Target, a DUF721 domain-containing protein from Capnocytophaga: MSSYNLRYNSETPLKDVILAIFKRYNLNYGIDKVRVKEAWVEVMGKTIVRYTVNVRLQGSRLYVTLNNASLREDLNYGKSKLVNMLNEHLQKEVVKDIIFL
Binder, the starting design, a nanobody of 126 residues: QVQLQESGGGLVQAGGSLRLSCAASGGTSSIYIMAWFRQAPGKAREFAAGIGWIAIPTDYEDSVKGRFTISRDNAKNTMYLQMNSLKPEDTAVYYCAAKVRGPLDPRLKESDVAYWGKGTQVTVSS

Predicted complex (target, then binder):
């Protein structure tokens, strides 16, 4: 156990190391997809959530569908603040941009 | 630090109108919600009206709905409370309040408030 953690050696196929990295990335991304939807609800509060139709994370972009055009315009104006609020709640930089639909 | 300064209070007869102003200065980009609270003599301070930092949904305490209108001017960093059809029970010190984080719900509790103004007296005579 400890020797495995201390070094990588040529006896471990490169393919296996690459696959382990991809698996860890995909697991973390899947968790982030769930957590960001929960963060939207907790951070935006019930008034904004009432107008929210859908929240979807793709890459580092958060796509949010709203059924109120005035709210969509207002939130888009301040989206950099919203990104910071979401990432602060998540304790991780998950979101780099928000696209309001 | 955010500083809040109220103005527009005074004495008015029942049925009259007043407009309160709250000018915000300092780190105003950190303000998420602005609100008016009021404290009648011998009573606890209570929420009256709230508004988001970009004029998204507003909320009102039931006893002022339809008579009070909250608004804001982002260019001046100023929030307003238009008070119409005033009643003697509206007599109170009115405080400007600001919240800097957390949910964007415009209805605040005292524990949500990060910065308070000094208050402005509104007296409604019968």
């Amino acid at each position: 156990m400890s020797s495995y953690n201390l070094r990588y050696n040529s006896e471990t196929p490169l393919k296996d190391v690459i696959l382990a990295i991809f698996k860890r990335y995909n697991l973390n991304y899947g968790i982030d997809k769930v957590r960001v939807k929960e963060a939207w609800v907790e951070v935006m509060g019930k008034t904004i959530v009432r107008y929210t139709v859908n929240v979807r994370l793709q890459g580092s972009r958060l796509y949010v569908t709203l059924n109120n055009a005035s709210l969509r315009e207002d939130l888009n104006y301040g989206k950099s603040k919203l990104v910071n609020m979401l990432n602060e709640h998540l304790q991780k930089e998950v979101v780099k941009d928000i696209i309001f639909l | 630090q955010v500083q809040l300064q109220e103005s527009g209070g005074g004495l008015v007869q029942a049925g009259g109108s007043l407009r309160l102003s709250c000018a915000a200065s300092g780190g105003t980009s950190s303000i998420y919600i602005m609100a008016w609270f009021r404290q009648a003599p011998g009573k606890a301070r209570e929420f009256a009206a709230g508004i988001g930092w970009i004029a998204i949904p507003t909320d009102y305490e039931d006893s002022v709905k339809g008579r009070f209108t909250i608004s804001r001017d982002n260019a001046k960093n100023t929030m307003y409370l238009q008070m119409n059809s005033l009643k003697p029970e509206d007599t109170a010190v009115y405080y400007c309040a600001a919240k800097v984080r957390g949910p964007l719900d415009p209805r605040l509790k005292e524990s949500d408030v990060a910065y308070w103004g000094k208050g402005t007296q509104v007296t409604v005579s019968s």

The binder is numbered straight along the chain shown, not by an antibody scheme. Three of its loops face the target: CDR1 (around Ser29 to Tyr32), CDR2 (around Trp53 to Pro57) and CDR3 (around Gly102 to Pro106).

The target site is mostly helical. One part runs from Glu42 to Ile48, with a loop residue, Gly45, in the middle; the other lies between Leu71 and Met85. Met44, Ile48, Leu71 and Met85 offer greasy surface, Lys46 and Lys81 carry positive charge, and Asp74 carries negative charge.

In the starting model, CDR3 sits over the first part. Leu104 shares backbone hydrogen bonds with Val43 and Met44, and its side chain rests on Met44, Ile48 and Met85. Asp105 hydrogen-bonds through its side chain to Thr47 and to the backbone of Lys46 and Thr47. In CDR2, Trp53 lies against Lys81, Ile56 against Ile48, and Pro57 against Thr47 and Leu71. In CDR1, the backbone of Ser29 hydrogen-bonds to Lys81, and Tyr32 covers Met85.

Structures and outcomes alike are computed: a model's own reading of the interface, not a laboratory assay, decides whether a trial counts as better or worse.

## Trial 1: G102Y, L104T, P106F

Together these three CDR3 replacements are predicted to destabilize the complex, so the starting design remains the best design so far. The model finds no reliable placement for the variant, so its new contacts are unknown. Leu104 is the main contact at stake; threonine is smaller and more polar, which probably suits greasy Met44, Ile48 and Met85 less well. Gly102 and Pro106 make only slight contact beforehand.

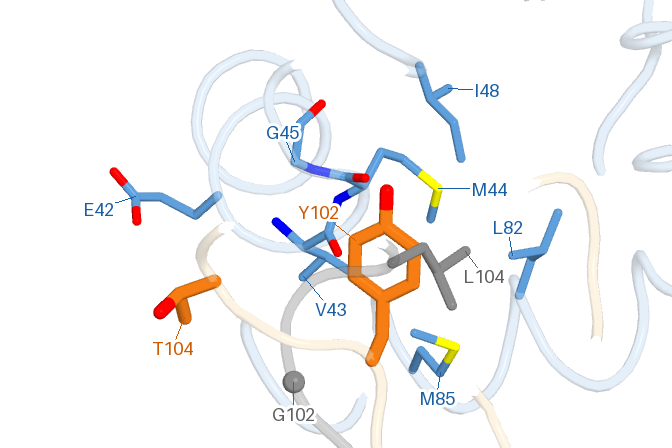
Close-up of L104T and G102Y laid onto the earlier design's pose, near Met44, Ile48 and Met85, with the old side chains gray, the new ones orange and the target's residues blue. The close-ups each come from a single predicted structure, whose polar contacts are dashed; the text counts only contacts that most of the models share.

## Trial 2: S29Q, I31G, P103Y

The complex is predicted to be destabilized by this set, and the starting design stays in place. Again the variant has no dependable pose. Ser29 contributes a backbone hydrogen bond to Lys81, while Ile31 and Pro103 touch the target only lightly. Nothing in those contacts singles out a culprit.

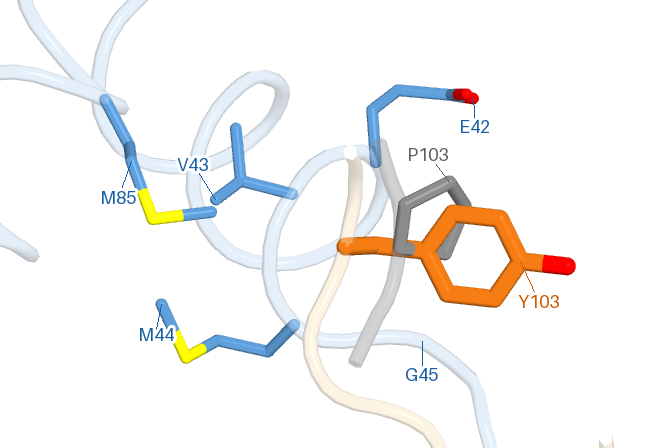
Close-up of P103Y near the target's Glu42, Val43 and Gly45.

## Trial 3: Y32W, D105F

This pair, too, is predicted to destabilize the complex, and neither replacement is kept. Tyr32 covers Met85, and tryptophan could in principle do likewise. The larger change is at Asp105: phenylalanine has no polar group with which to replace the side-chain hydrogen bonds to Thr47 and the nearby backbone. That loss is a likely contributor, though the variant's pose is unsettled.

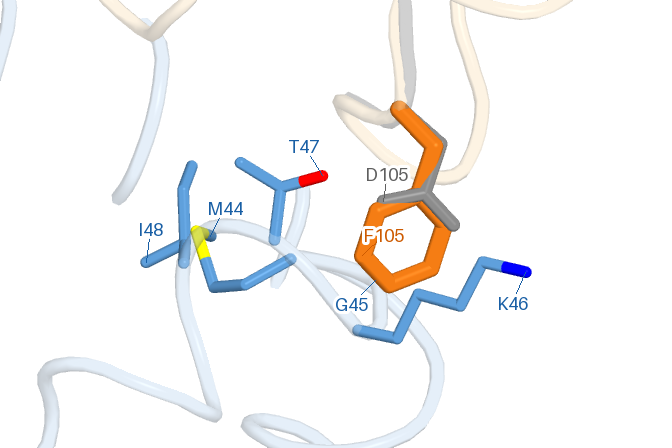
Close-up of D105F laid onto the earlier design's pose, near Gly45, Lys46 and Thr47.

## Trial 4: I31P, Y32W, D105Q

With these replacements the complex is predicted to be destabilized; the starting design carries on. Glutamine can still hydrogen-bond, but it lacks aspartate's negative charge, which may matter beside positively charged Lys46. Ile31 and Tyr32 change as well, and the model cannot place the variant firmly, so the cause stays open.

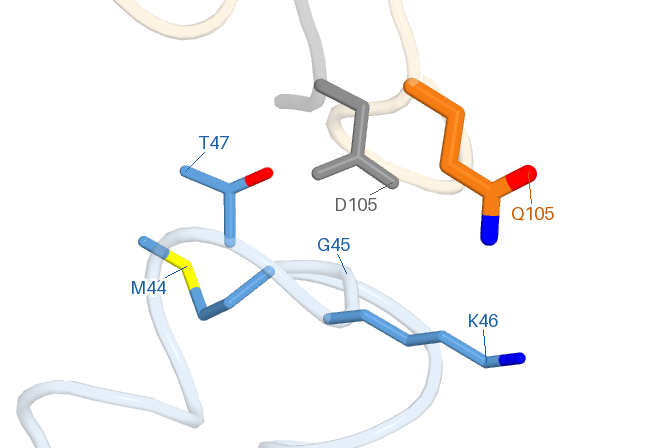
Close-up of D105Q near Gly45, Lys46 and Thr47.

## Trial 5: Y32W, D105T

The prediction is that this pair destabilizes the complex, leaving the best design so far unchanged. Threonine keeps a polar group at position 105 but is uncharged, so the same inference about Lys46 applies. Y32W is present too, and no trustworthy pose shows which contacts survive.

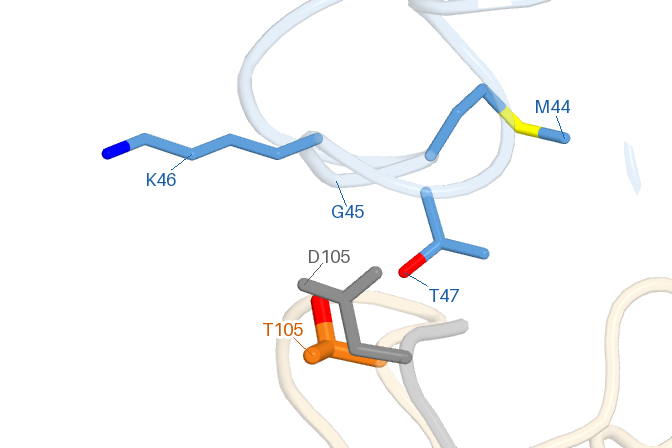
Close-up of D105T near Gly45, Lys46 and Thr47.

## Trial 6: G102L, D105Y

Both replacements fall in CDR3, and together they are predicted to destabilize the complex. Neither is carried forward. Tyrosine can hydrogen-bond, yet it is bulky and neutral where Asp105 is compact and negative. Gly102 only grazes Val43 beforehand. The variant's placement is uncertain, so its actual contacts cannot be read.

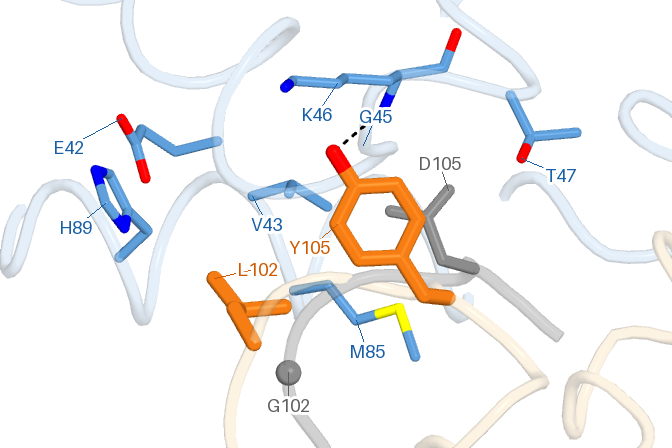
Close-up of D105Y and G102L near Val43, Lys46 and Thr47.

## Trial 7: I56L, P103L, D105K

This trio is predicted to destabilize the complex, and the starting design is retained. D105K reverses the charge, putting a positive side chain near Lys46, where repulsion is plausible. I56L is a mild swap of one greasy side chain for another, opposite Ile48. With no settled pose, the three effects cannot be separated.

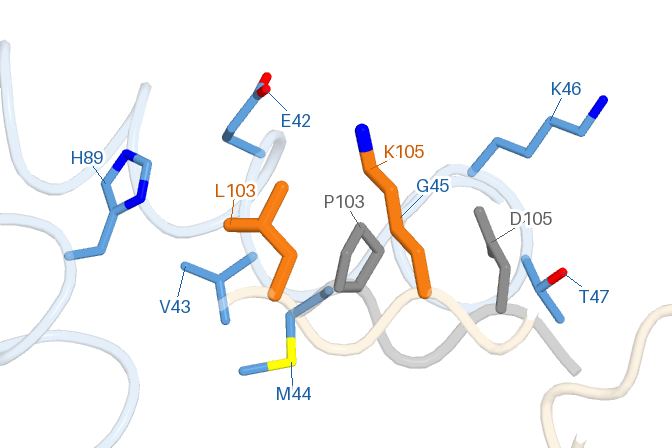
Close-up of D105K and P103L near Val43, Lys46 and Thr47.

## Trial 8: P103I, L104R, D105R

Three neighbours in CDR3 change at once, and the complex is predicted to be destabilized. The best design so far is still the starting one. Two positive charges arrive: Arg104 would face the greasy patch that Leu104 covers, and Arg105 would sit near Lys46. Both look unfavorable, although the model gives no firm pose to confirm it.

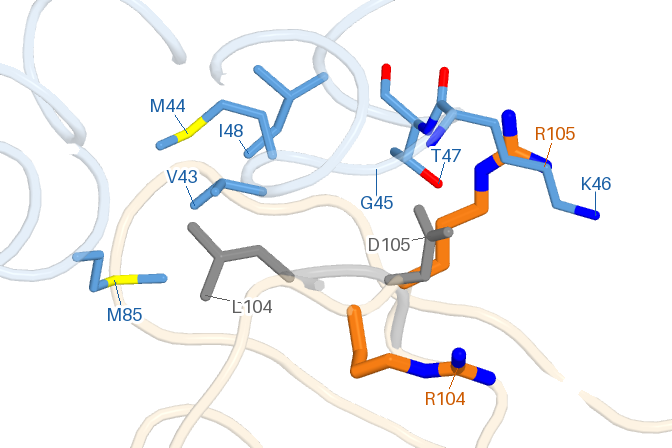
Close-up of L104R and D105R laid onto the earlier design's pose, near Met44, Lys46 and Ile48.

## Trial 9: A55V, I56N, P106W

The combination is predicted to destabilize the complex and is set aside. Ile56 rests on Ile48 in the best design so far; asparagine is polar and would be a poorer partner for that greasy residue. Ala55 and Pro106 lightly touch Asp74 and Thr47. The variant's contacts remain unresolved, so their shares are unknown.

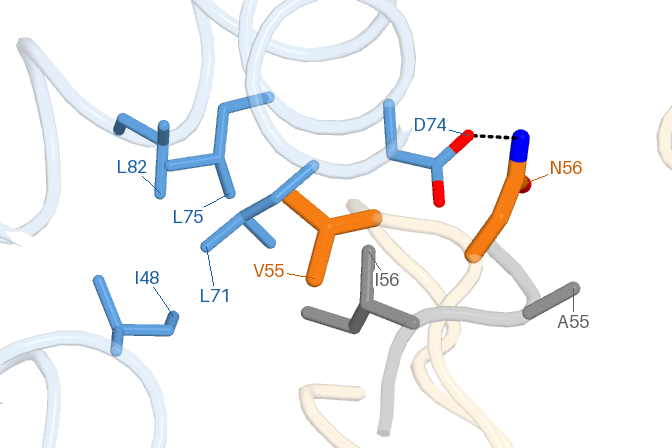
Close-up of I56N and A55V near Ile48, Leu71 and Asp74.

## Trial 10: P57L, L104F, D105G

Here the complex is predicted to be destabilized, and nothing is carried forward. Phenylalanine and leucine keep positions 104 and 57 greasy, but glycine at 105 removes the side chain that hydrogen-bonds to Thr47 and the backbone beside it. That is the clearest loss on paper, in a variant the model cannot place with confidence.

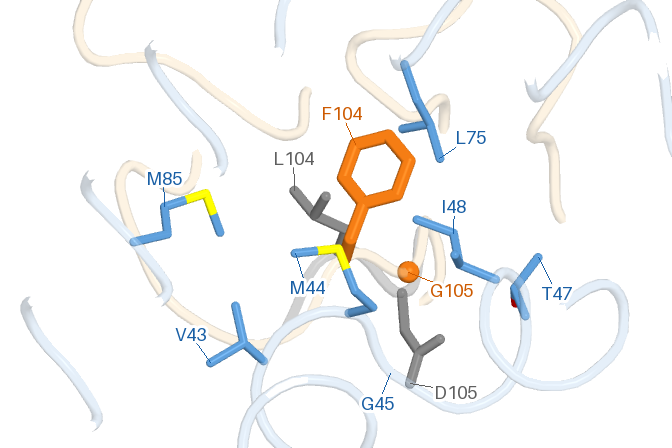
Close-up of L104F and D105G laid onto the earlier design's pose, near Met44, Thr47 and Ile48.

## Trial 11: S29V, I31Q, P57T

These CDR1 and CDR2 replacements are predicted to destabilize the complex, so the starting design holds. Pro57 lies against Thr47 and Leu71, and threonine brings a more polar side chain there. Ser29 bonds to Lys81 through its backbone, which valine also has. The contacts do not explain the result, and the pose is unclear.

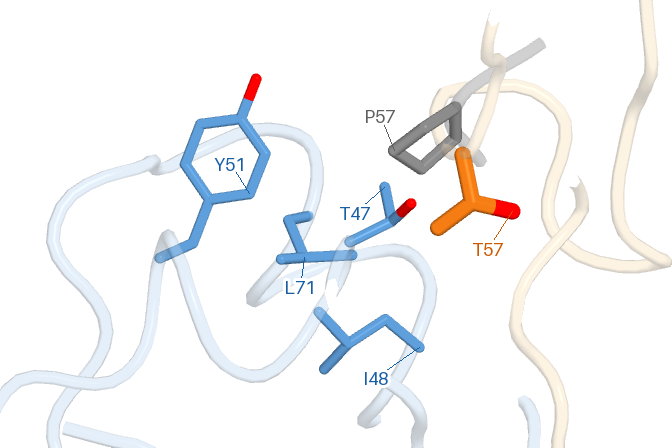
Close-up of P57T near Thr47, Ile48 and Leu71.

## Trial 12: S29G, I56M, L104P

As a set, these are predicted to destabilize the complex, and the best design so far does not change. Proline is greasy but constrains the backbone, which could disturb the backbone hydrogen bonds that Leu104 shares with Val43 and Met44. Since S29G and I56M come along and the pose is unreliable, this remains a guess.

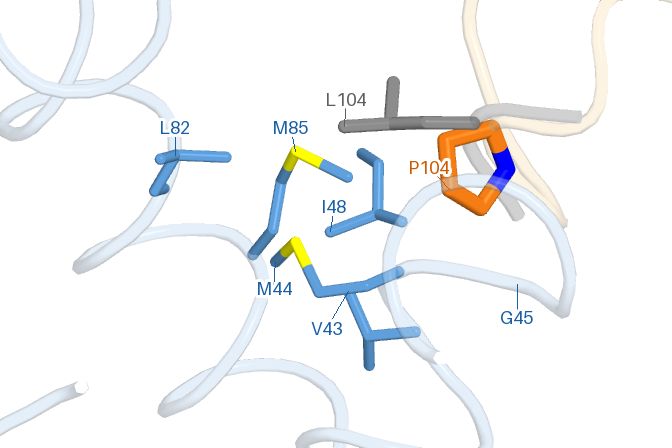
Close-up of L104P laid onto the earlier design's pose, near Val43, Met44 and Ile48.

## Trial 13: Y32R, D105E

This pair is predicted to stabilize the complex by a large margin, and both replacements are carried forward. Arg32 still covers Met85 and adds a salt bridge with Glu88, a pairing of opposite charges. Glu105 keeps the side-chain hydrogen bonds to Thr47 and to the backbone of Lys46 and Thr47, and now lies against Lys46. Elsewhere, Trp53 gains Leu82 while Ile56 leaves Ile48. The new charge pairing is a likely help, but the two replacements are not tested apart.

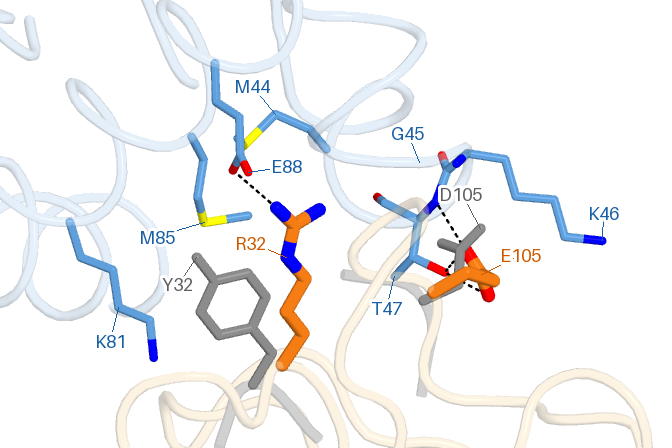
Close-up of D105E and Y32R near Lys46, Thr47, Met85 and Glu88.

## Trial 14: S29N, P57V, L104Y

Added to the best design so far, these three are predicted to stabilize the complex further, and all are kept. Asn29 preserves the backbone hydrogen bond to Lys81, and Val57 still rests on Thr47 and Ile48. Tyr104 keeps its backbone bond with Val43 and its packing on Met44 and Ile48, but loses Met85. Around them, Ile54 gains Lys81 and Met85 and Ala55 gains Asp74, while Trp53 gives up Gly78, Lys81 and Leu82. The gain may come from this rearranged CDR2; no single replacement can be credited.

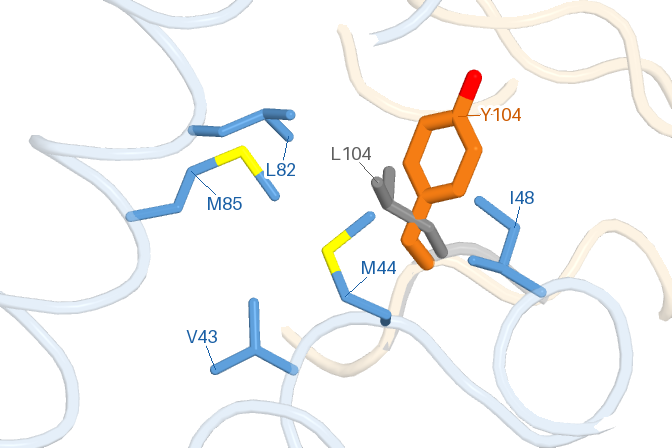
Close-up of L104Y near Val43, Met44, Ile48 and Met85.

## Trial 15: A55G, I56S, V57P

The complex is again predicted to be stabilized, and these CDR2 replacements join the design, with proline returning at position 57. Gly55 has no lasting contact, whereas Ala55 lay against Asp74 and Leu75. Ser56 rests on Asp74, in place of Ile56's backbone hydrogen bond to it; a small polar side chain plausibly suits that charged neighbour. Pro57 matches valine's contacts. Trp53 regains Lys81, and Ile54 trades Met85 for Leu75 and Gly78. A salt bridge from the binder's Arg101 to Glu88 is lost, so the gain is not a simple matter of more contacts.

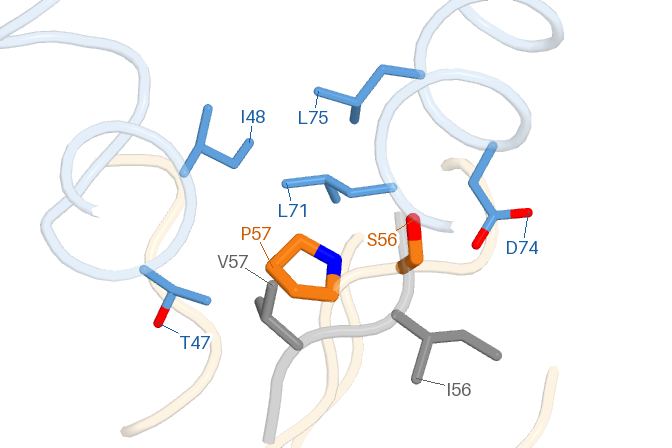
Close-up of V57P and I56S near Thr47, Ile48 and Asp74.

## Trial 16: S56G, P103V

This pair is predicted to destabilize the complex, and the best design so far keeps Ser56 and Pro103. Gly56 makes a backbone hydrogen bond to Asp74 but has no side chain to lay against it. Val103 still makes only light contact. Meanwhile Trp53 loses Lys81 and Ile54 loses Leu75, which may account for part of the decline.

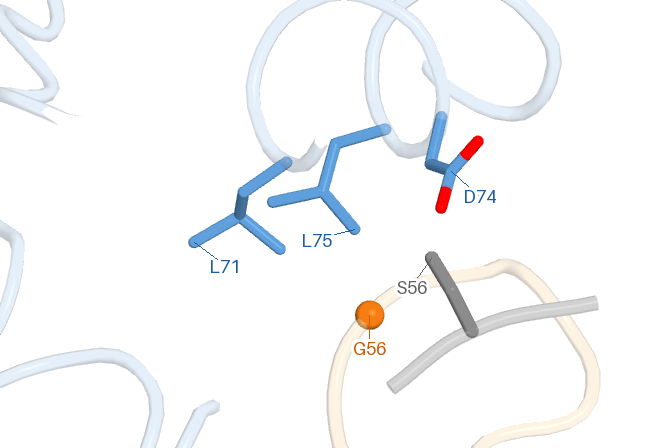
Close-up of S56G near Leu71, Asp74 and Leu75.

## Trial 17: I31Y, W53N, S56H

Together these are predicted to destabilize the complex strongly, and none is adopted. Tyr31 loses the backbone hydrogen bond that Ile31 makes to Lys81, and the one from Asn29 goes too. Asn53 forms a backbone hydrogen bond to Lys81 but gives up tryptophan's broad packing there. His56 actually gains a side-chain hydrogen bond to Asp74, so the weakened hold on Lys81 is the likelier reason.

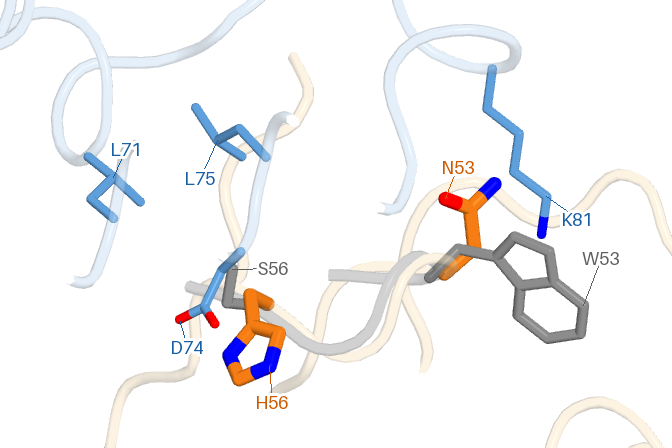
Close-up of S56H and W53N near Asp74, Leu75 and Lys81.

## Trial 18: S30G, P57G, Y104L

A large predicted destabilization follows from this set, and the best design so far stands. Leu104 keeps every contact listed for Tyr104. Gly57, however, loses Thr47 and Ile48, having no side chain to cover them, and Gly30 loses a light touch on Lys81. Ile31 and Trp53 also let go of Lys81, and Ile54 of Leu75. The lost CDR2 packing is a reasonable suspect, not a proven one.

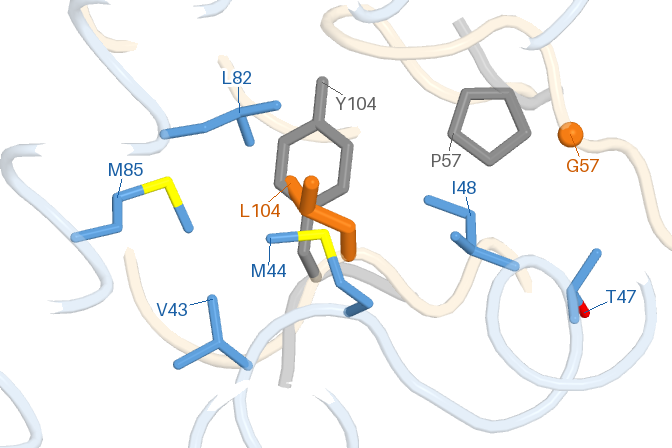
Close-up of Y104L and P57G near Met44, Thr47, Ile48 and Met85.

## The final design

The overall best is the design from trial 15. Compared with the start, it carries S29N, Y32R, A55G, I56S, L104Y and D105E, and it is predicted to stabilize the complex far more.

Final design: QVQLQESGGGLVQAGGSLRLSCAASGGTNSIRIMAWFRQAPGKAREFAAGIGWIGSPTDYEDSVKGRFTISRDNAKNTMYLQMNSLKPEDTAVYYCAAKVRGPYEPRLKESDVAYWGKGTQVTVSS

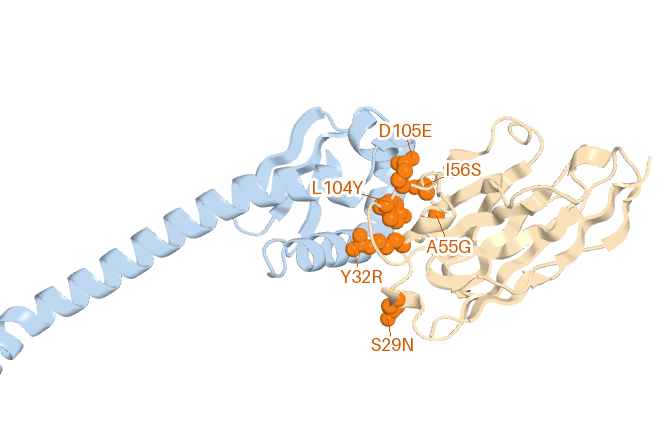
The whole final complex, with the target pale blue, the binder pale orange and the side chains that differ from the start shown as orange spheres.

## What this target wants from a binder

The predictions favor a negative side chain at position 105, beside Lys46 and Thr47. Aspartate serves in the start and glutamate in the final design, while every neutral or positive replacement tried there sits in a worse-ranked set. Position 104 favors a large, mostly greasy side chain over Met44, Ile48 and Met85, with its backbone bonded to Val43. Tyrosine is in the best design; threonine, arginine and proline appear only in losing sets, and leucine and phenylalanine are never judged alone.

At position 32, arginine can cover Met85 and pair with Glu88. Tryptophan fares worse there, but always alongside a change at 105. Lys81 is held by the backbones of positions 29 and 31 and by Trp53, so it seems wise to leave Ile31 and Trp53 alone.

In CDR2, Ile54 packs on Leu75, Gly78 and Lys81, a small serine at 56 suits Asp74, and proline or valine at 57 covers Thr47 and Ile48. Glycine at 56 or 57 is best avoided, with the caution that each was tried only in company. Positions 102, 103 and 106 touch the target lightly at most, and no replacement there appears in a winning set.